The binder covers a patch of loop, strand and helix on the DUF1902 domain-containing protein from Pelistega, a surface where exposed backbone and hydrophobic side chains lie among glutamates. It is an antibody Fv with a heavy chain (HC) and a light chain (LC), each numbered sequentially rather than by an antibody scheme. All structures and binding effects here are computed, not measured.

Target sequence: MFKYRVGLPFWRSLARMGITLSVMIEVLHDNEANVFVVTSPNLHGLIVEASDIKALLHEIHSSIDELLYEELSHQVNVNIKIAGVAYV

Starting design: VH: EVQLQQSGAELVKPGASVKLSCKASGYTFTSGQIHWVKQRPGQGLEWIGLILPYNGKAYYNEKFKTRATLTVDKSSSTAYMQLSSLTSEDSAVYYCARLPFYSDDSGMDVWGTGTTVTVSS VL: QIVLTQSPALMAASPGEKVTITCSVSSSLTYNPLHWYQQKSETSPKPWIYGASNLASGVPIRFSGSGSGTSYSLTISSLEAEDAATYYCQQDYGVSSTFGGGTKLEIK

The two are predicted to dock like this:
Amino acid sequence: MFKYRVGLPFWRSLARMGITLSVMIEVLHDNEANVFVVTSPNLHGLIVEASDIKALLHEIHSSIDELLYEELSHQVNVNIKIAGVAYV
Amino acid sequence: EVQLQQSGAELVKPGASVKLSCKASGYTFTSGQIHWVKQRPGQGLEWIGLILPYNGKAYYNEKFKTRATLTVDKSSSTAYMQLSSLTSEDSAVYYCARLPFYSDDSGMDVWGTGTTVTVSS
Amino acid sequence: QIVLTQSPALMAASPGEKVTITCSVSSSLTYNPLHWYQQKSETSPKPWIYGASNLASGVPIRFSGSGSGTSYSLTISSLEAEDAATYYCQQDYGVSSTFGGGTKLEIK
């Protein structure tokens, strides 16, 4: 399925046409606090924390949907790609 | 045109608190990040923290974590930084700066003009 | 724990000279671009170079940036009087951000 990275040329128009957008995430694990922190290099408003992986995935999707709706004023289809994993 | 307008100079006594404002215009305020940066006279830039305007979540440099509080008011497109228990070490210019919603490898692209805080008896 | 070390802290050069300033990152394992800001006396920092090598809007083409990993540089191919300023490198890591100590560039 064709996916188009948020922030590349014409991404807003392609989203309105129903093209699935891709959002890259970076996962940081704080072993001491037992917490995962997710940020995104191409969606700078995205920061999510959780200690439970299932809650983390739900919060990521919810946050991306909210951020993109704030920017675009319509719902979009999103695919999430992991850019990297690191420890804090 | 994207702008960050900061509040005017503050003269305060040791032990007091101060609340600085940073009013955004020309873009969707709930997008991206707002960062706060300290600069003492003749010194370099020191990162204080960031806030996400869309949900109000803030993240701090450990040095400031117990005394700084970052907030936003979405209805006025304004970010705030409150700094408590002031000492002379807090006499500085405080900047707000925007990290934009998206961009290939962008940094803080728009900076406020800064607010000078002077702590004296 | 990320430390950015700029070198030199202070330098002076004559108009027309080539100037290079450096920024070292202490222990970054994460892909994160490095940014440069120019600050003149009594003004806000200005974005100057982003993503290690991209010039911000309005920056003269005599400026260039390069580097990757733990070593980065900002170069002015032919110094002009208006380039006198302090230059800061900056890098994000996770939810944190760090600035270098700055390089003050003066005209001889």

At the start, HC Gln33, Leu99, Pro100 and Phe101 gather around target His44, in a loop. HC Leu50, Leu52 and Tyr59 join LC Val95 in covering target Ile47, while HC Thr30, Ser31 and Tyr54 lie along the target's helical stretch from Ser63 to Glu71. Each step is built on, and compared with, the current lead, meaning the best design so far.

## Step 1: HC 100

What does HC Pro100→Asn do in CDR-H3?

Result: The variant is predicted to bind more weakly, so proline stays. Both residues make a backbone hydrogen bond to target His44, and new contacts elsewhere, including HC Thr28 with target Glu71, do not compensate. Proline's ring restricts the backbone and may help hold the loop in shape.

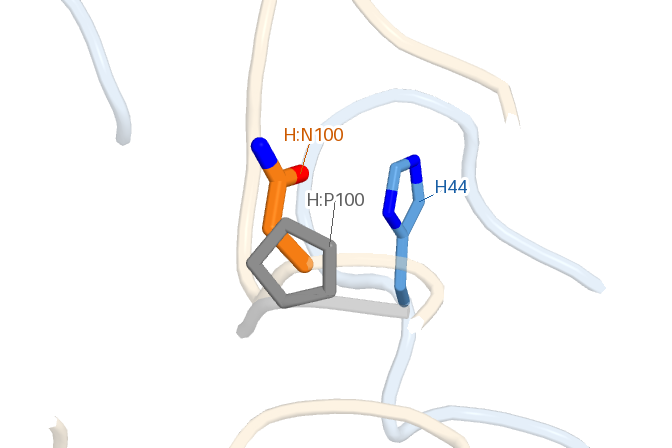
HC Pro100→Asn beside target His44, with the old side chain in gray, the new one in orange and the target in blue. Throughout, dashed lines are the polar contacts of just the one model drawn; the text goes by what most predictions agree on, which may be fewer bonds.

## Step 2: HC 32 and 100

How does HC Gly32→Asp in CDR-H1 fare together with HC Pro100→Thr?

Result: The pair is expected to hurt badly and is dropped. The original residues sit at target Gly45 and His44 respectively, but the variant cannot be placed reliably on the target. Crowding by aspartate and loss of proline's rigidity are both plausible, and their effects cannot be separated.

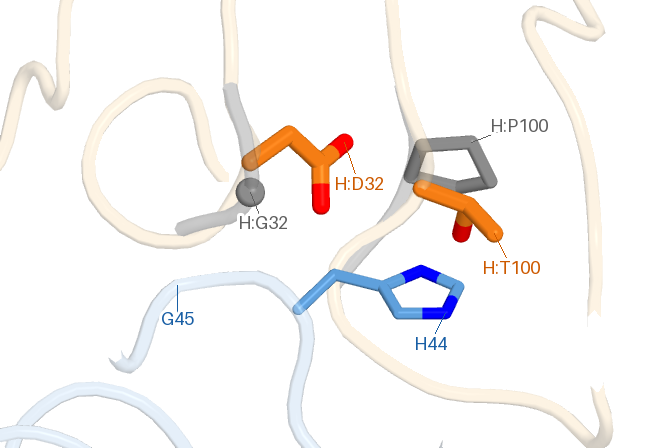
HC Gly32→Asp and Pro100→Thr with target His44 and Gly45.

## Step 3: HC 103 and LC 93

What follows from pairing HC Ser103→Arg in CDR-H3 with LC Tyr93→Phe in CDR-L3?

Result: Predicted binding is about the same, and neither swap is kept. Arginine, like serine, only grazes target Pro41 and His44, and its charge finds no partner. LC position 93 gives up a faint contact with target Tyr87.

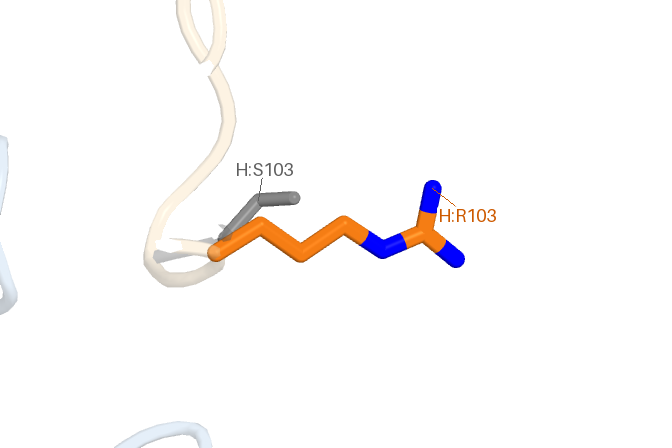
HC Ser103→Arg, with no target residue near enough to be drawn.

## Step 4: LC 94

Does adding a methyl group to CDR-L3 through LC Gly94→Ala matter?

Result: It is expected to make little difference, and the current lead stands. Glycine lightly brushes target Leu28 and Thr39, while alanine holds no consistent contact with the target.

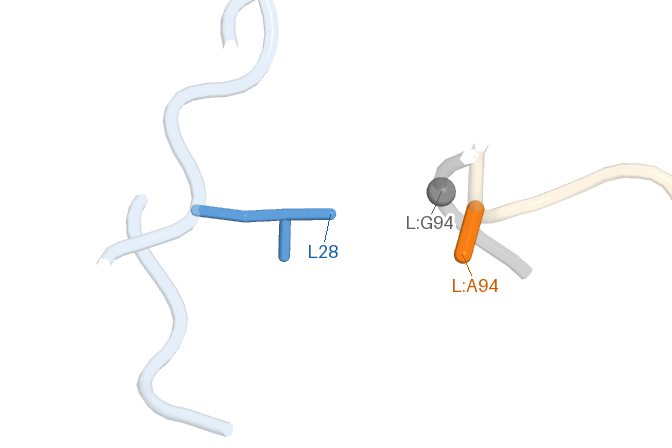
LC Gly94→Ala near target Leu28.

## Step 5: HC 99 and 106

What happens when CDR-H3 takes both HC Leu99→His and HC Ser106→His?

Result: This design is predicted to bind much more weakly and is discarded. Leucine rests against target His44 and serine skims it, whereas the variant yields no trustworthy bound arrangement. Two polar rings may crowd the target's histidine, though neither swap can be blamed individually.

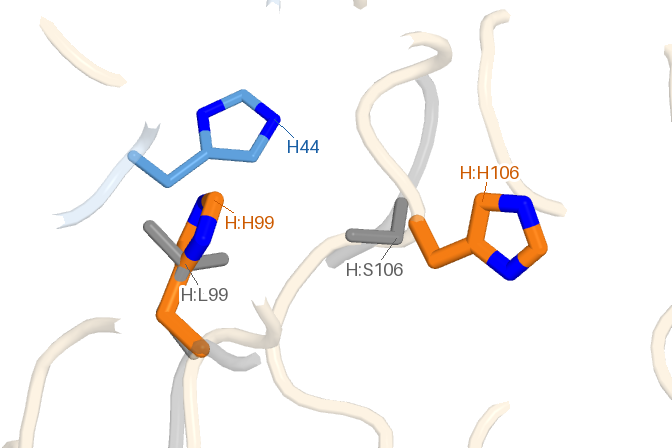
HC Leu99→His and Ser106→His around target His44.

## Step 6: HC 54

How does a smaller ring, HC Tyr54→His, fare in CDR-H2?

Result: Predicted binding holds level, so tyrosine remains. Tyrosine hydrogen-bonds to target Ser63 and lies against Glu66 and Leu67. Histidine keeps the Leu67 contact and bonds to the backbone of target Gly45 instead, apparently an even trade.

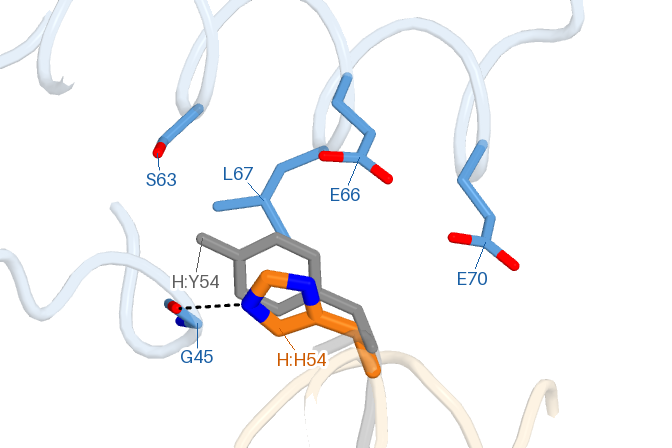
HC Tyr54→His with target Gly45, Ser63, Glu66 and Leu67.

## Step 7: HC 101

What is the effect of removing a CDR-H3 ring through HC Phe101→Leu?

Result: The swap is expected to be neutral and is not adopted. Leucine loses target Trp11 and Leu68, keeps Leu43 and Glu71, and picks up Leu67. The backbone-to-backbone hydrogen bond with target His44 survives, which may explain the tolerance.

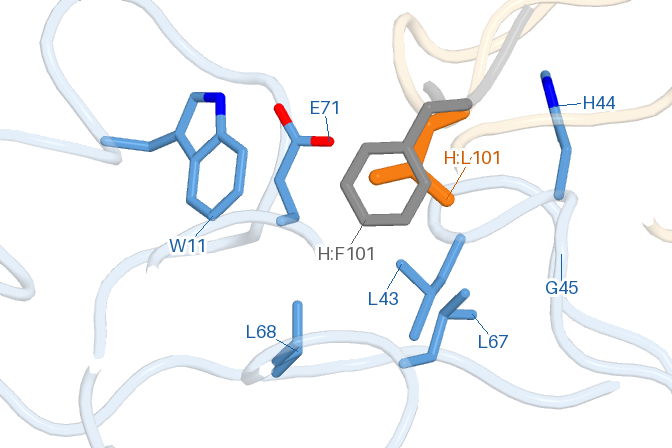
HC Phe101→Leu among target Trp11, Leu43, His44, Leu67, Leu68 and Glu71.

## Step 8: HC 30

What comes of the more hydrophobic HC Thr30→Leu in CDR-H1?

Result: Little changes in predicted binding, and threonine stays. Its hydrogen bond to target Glu70 gives way to leucine packing against the same residue, with some added packing elsewhere on target Glu71 and Val6. That hydrogen bond seems replaceable.

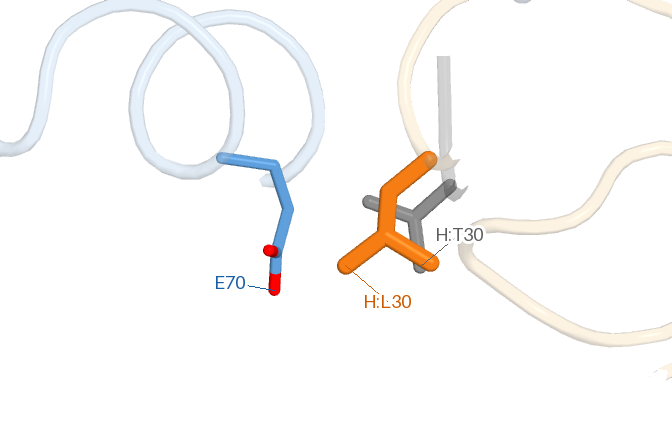
HC Thr30→Leu beside target Glu70.

## Step 9: HC 33

Does shortening a CDR-H1 side chain with HC Gln33→Asn change anything?

Result: The variant is predicted to bind about as tightly as the current lead, which stays. Asparagine still hydrogen-bonds to the backbone of target His44 but no longer packs against that residue. Other shifts appear to balance out: HC Tyr102 gains a bond to the backbone of target Leu67, while HC Thr30 and Pro100 lose their hydrogen bonds.

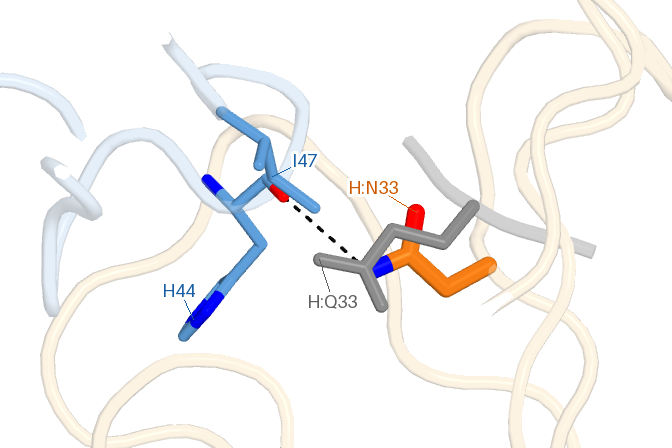
HC Gln33→Asn with target His44 and Ile47.

## Step 10: LC 94

What does a bulky side chain do in CDR-L3, with LC Gly94→Phe?

Result: The design is predicted to bind more tightly and becomes the current lead. Where glycine hardly reaches the target, phenylalanine lies across the strand residues Glu26, Val27, Leu28, Thr39 and Ala86. Its broad ring probably buries surface that alanine is too short to cover. HC Phe101 also gains contact with target Leu67.

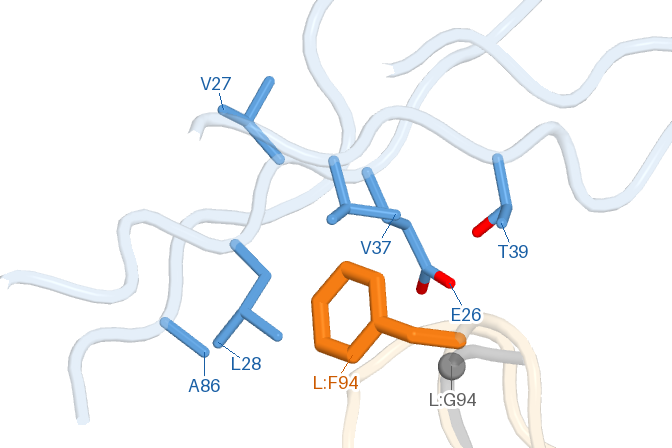
LC Gly94→Phe with target Glu26, Val27, Leu28, Val37, Thr39 and Ala86.

## Step 11: LC 94

How does an aliphatic side chain, LC Phe94→Leu, compare at that position?

Result: Much weaker binding is predicted, so phenylalanine is retained. Leucine reaches target Glu26, Leu28 and Thr39 but misses Val27 and Ala86. Elsewhere, packing is lost on target Trp11, Met24 and Leu67. A flat ring seems to fit better, although the contacts do not fully explain why this loss exceeds the gain over glycine.

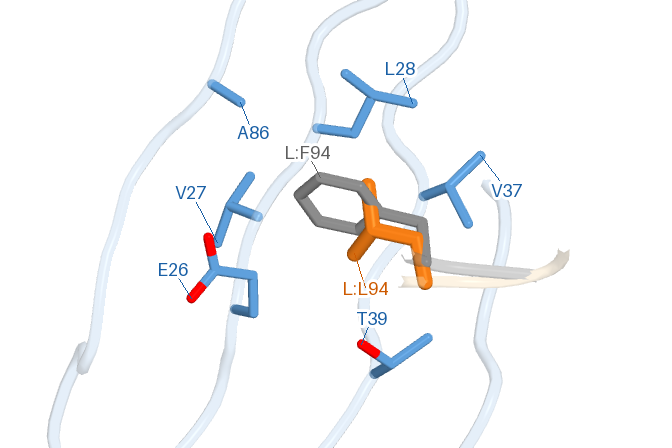
LC Phe94→Leu with target Glu26, Val27, Leu28, Thr39 and Ala86.

## Step 12: HC 54

What happens in CDR-H2 with HC Tyr54→Leu?

Result: No real change in binding is expected, and the swap is set aside. Leucine preserves tyrosine's packing against target Glu66 and Leu67 and adds Glu70. This part of the helix does not appear to require an aromatic partner.

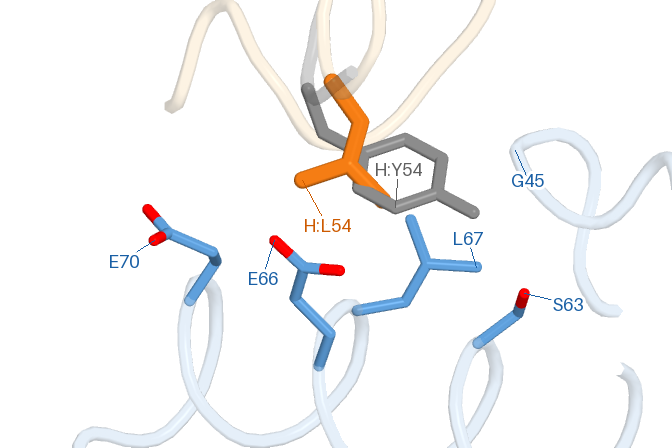
HC Tyr54→Leu near target Glu66, Leu67 and Glu70.

## Step 13: HC 104 and LC 94

How does HC Asp104→Glu in CDR-H3 fare alongside LC Phe94→Gly?

Result: Together they are expected to hurt, and neither is kept. In the current lead, aspartate forms a salt bridge with target Arg5, which the longer glutamate loses despite having the same charge. Glycine surrenders the ring's packing on the strands. Undoing step 10 could account for the decline, so the cost of losing the salt bridge is uncertain.

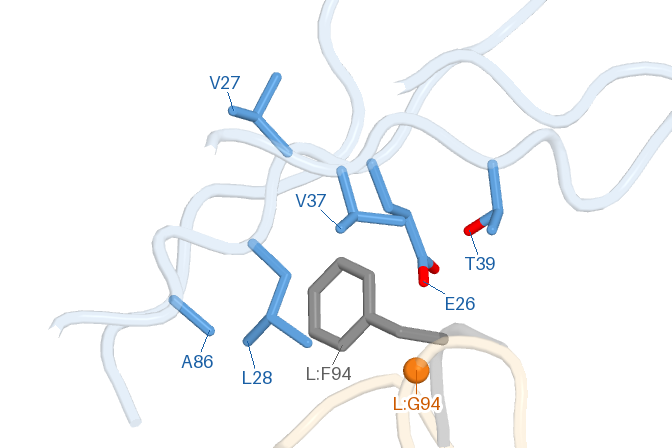
LC Phe94→Gly with target Glu26, Val27, Leu28, Thr39 and Ala86.

## Step 14: HC 32 and LC 30

What do HC Gly32→Met in CDR-H1 and LC Thr30→Val in CDR-L1 do together?

Result: The pair is predicted to bind more weakly and is left behind. Methionine loses glycine's slight contact with target Gly45, and valine only skirts target Glu26 and Ala83, much as threonine skirts Ala83. These small changes explain little. HC position 32 may lack room for a side chain, but neither swap there is tested alone.

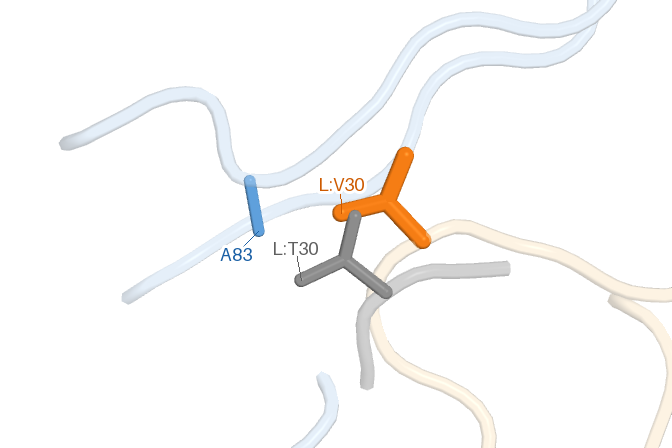
LC Thr30→Val near target Ala83.

## Step 15: HC 52

What does a positive charge bring to CDR-H2 through HC Leu52→Arg?

Result: The swap is expected to hurt, so leucine stays. Leucine presses against target Gly45 and Ile47, whereas arginine hydrogen-bonds to their backbone, and HC Tyr54 loses contact with target Leu67. The new bonds probably fail to repay the lost packing and the cost of stripping water from a charged group.

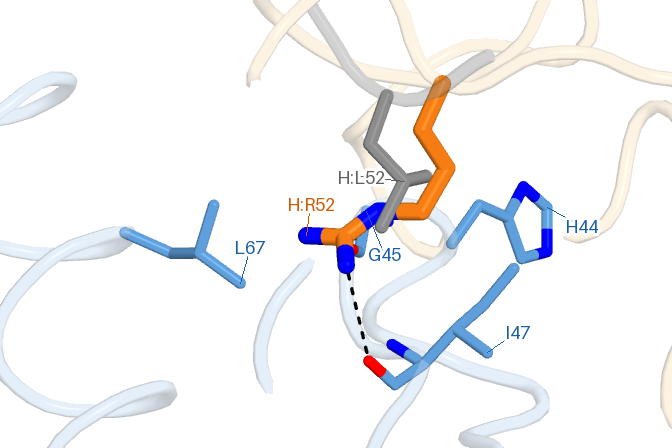
HC Leu52→Arg with target His44, Gly45, Ile47 and Leu67.

## Step 16: HC 50

Does moving a side-chain branch in CDR-H2, with HC Leu50→Ile, make a difference?

Result: Weaker binding is predicted, and the current lead is unchanged. Leucine by now makes only glancing contact with target Ile47, as does isoleucine, so the contacts offer no explanation. Branching closer to the backbone might disturb the antibody's own packing.

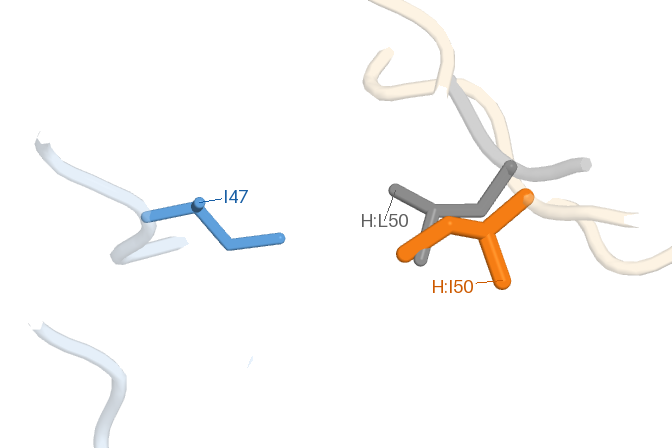
HC Leu50→Ile beside target Ile47.

## Step 17: HC 101

How does HC Phe101→Leu fare now that LC Phe94 is present?

Result: Predicted binding is again about level, and the swap is not taken up. Leucine keeps target Leu43 and the backbone bond with His44 while losing Trp11, Leu67, Leu68 and Glu71. The backbone bond may matter more than the breadth of phenylalanine's packing.

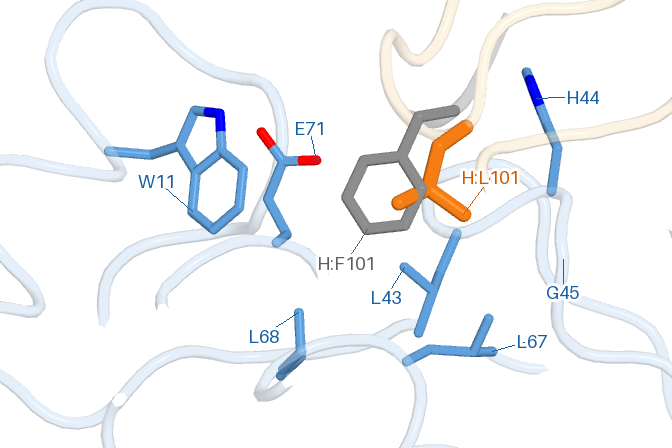
HC Phe101→Leu with target Trp11, Leu43, His44, Leu67, Leu68 and Glu71.

## Step 18: HC 54 and 101

What follows from combining HC Tyr54→Asn in CDR-H2 with HC Phe101→Tyr in CDR-H3?

Result: The design is predicted to bind much more tightly and becomes the current lead. Asparagine largely withdraws from the helix, just brushing target Leu67. The new tyrosine keeps the backbone bond with target His44 and lies against His44, Gly45 and Leu67, leaving Trp11, Leu43, Leu68 and Glu71.

Neighboring HC Tyr102 takes over target Leu43 and Glu71 and hydrogen-bonds to the backbone of Leu67, while giving up Gly7. HC Thr30 and Pro100 lose their hydrogen bonds. CDR-H3 may be better seated overall, but similar shifts in step 9 bring no predicted gain, so they are at most a partial explanation. Neither swap can be credited alone.

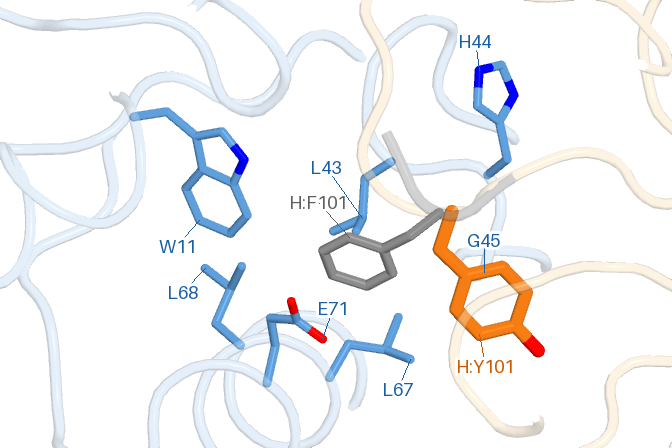
HC Phe101→Tyr among target Trp11, Leu43, His44, Gly45, Leu67 and Glu71.

## What this target wants from a binder

The best design overall comes from step 18 and carries LC Gly94→Phe, HC Tyr54→Asn and HC Phe101→Tyr. It is predicted to bind much more tightly than the starting design.

Final design: VH: EVQLQQSGAELVKPGASVKLSCKASGYTFTSGQIHWVKQRPGQGLEWIGLILPNNGKAYYNEKFKTRATLTVDKSSSTAYMQLSSLTSEDSAVYYCARLPYYSDDSGMDVWGTGTTVTVSS VL: QIVLTQSPALMAASPGEKVTITCSVSSSLTYNPLHWYQQKSETSPKPWIYGASNLASGVPIRFSGSGSGTSYSLTISSLEAEDAATYYCQQDYFVSSTFGGGTKLEIK

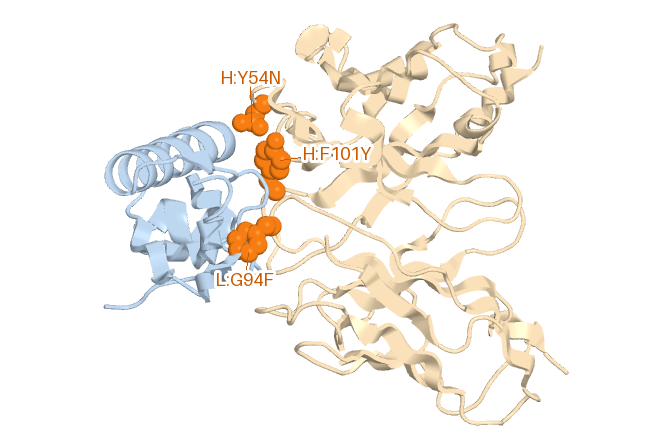
The whole final complex, with the target in pale blue, the binder in pale orange and the side chains that differ from the start as orange spheres.

The predictions favor a close fit around the target's His44 loop. HC Gln33 offers an amide to its backbone, HC Leu99 supplies nonpolar packing, and HC Tyr101 and Ser103 bond to His44 through their own backbones. Beside them, HC Tyr102 spans target Val6, Trp11, Leu43 and Glu71, and HC Asp104 pairs with target Arg5. HC Asn54 and Tyr101 are best carried together, since their predicted benefit is seen only as a pair.

Nonpolar cover is favored in two further places. Target Ile47 is covered by HC Leu52, HC Tyr59 and LC Val95. The strand surface around target Leu28 and Thr39 suits a broad aromatic ring at LC position 94, where phenylalanine is the only single swap expected to help.

The predictions argue against leucine or glycine in place of that ring, arginine at HC 52, isoleucine at HC 50 and asparagine in place of HC Pro100. Paired swaps also suggest caution about enlarging HC Gly32 or putting histidines at HC 99 and 106. HC positions 30, 54 and 103 and LC position 93 appear more forgiving. Across this surface, shape seems to matter more than simply adding hydrogen bonds.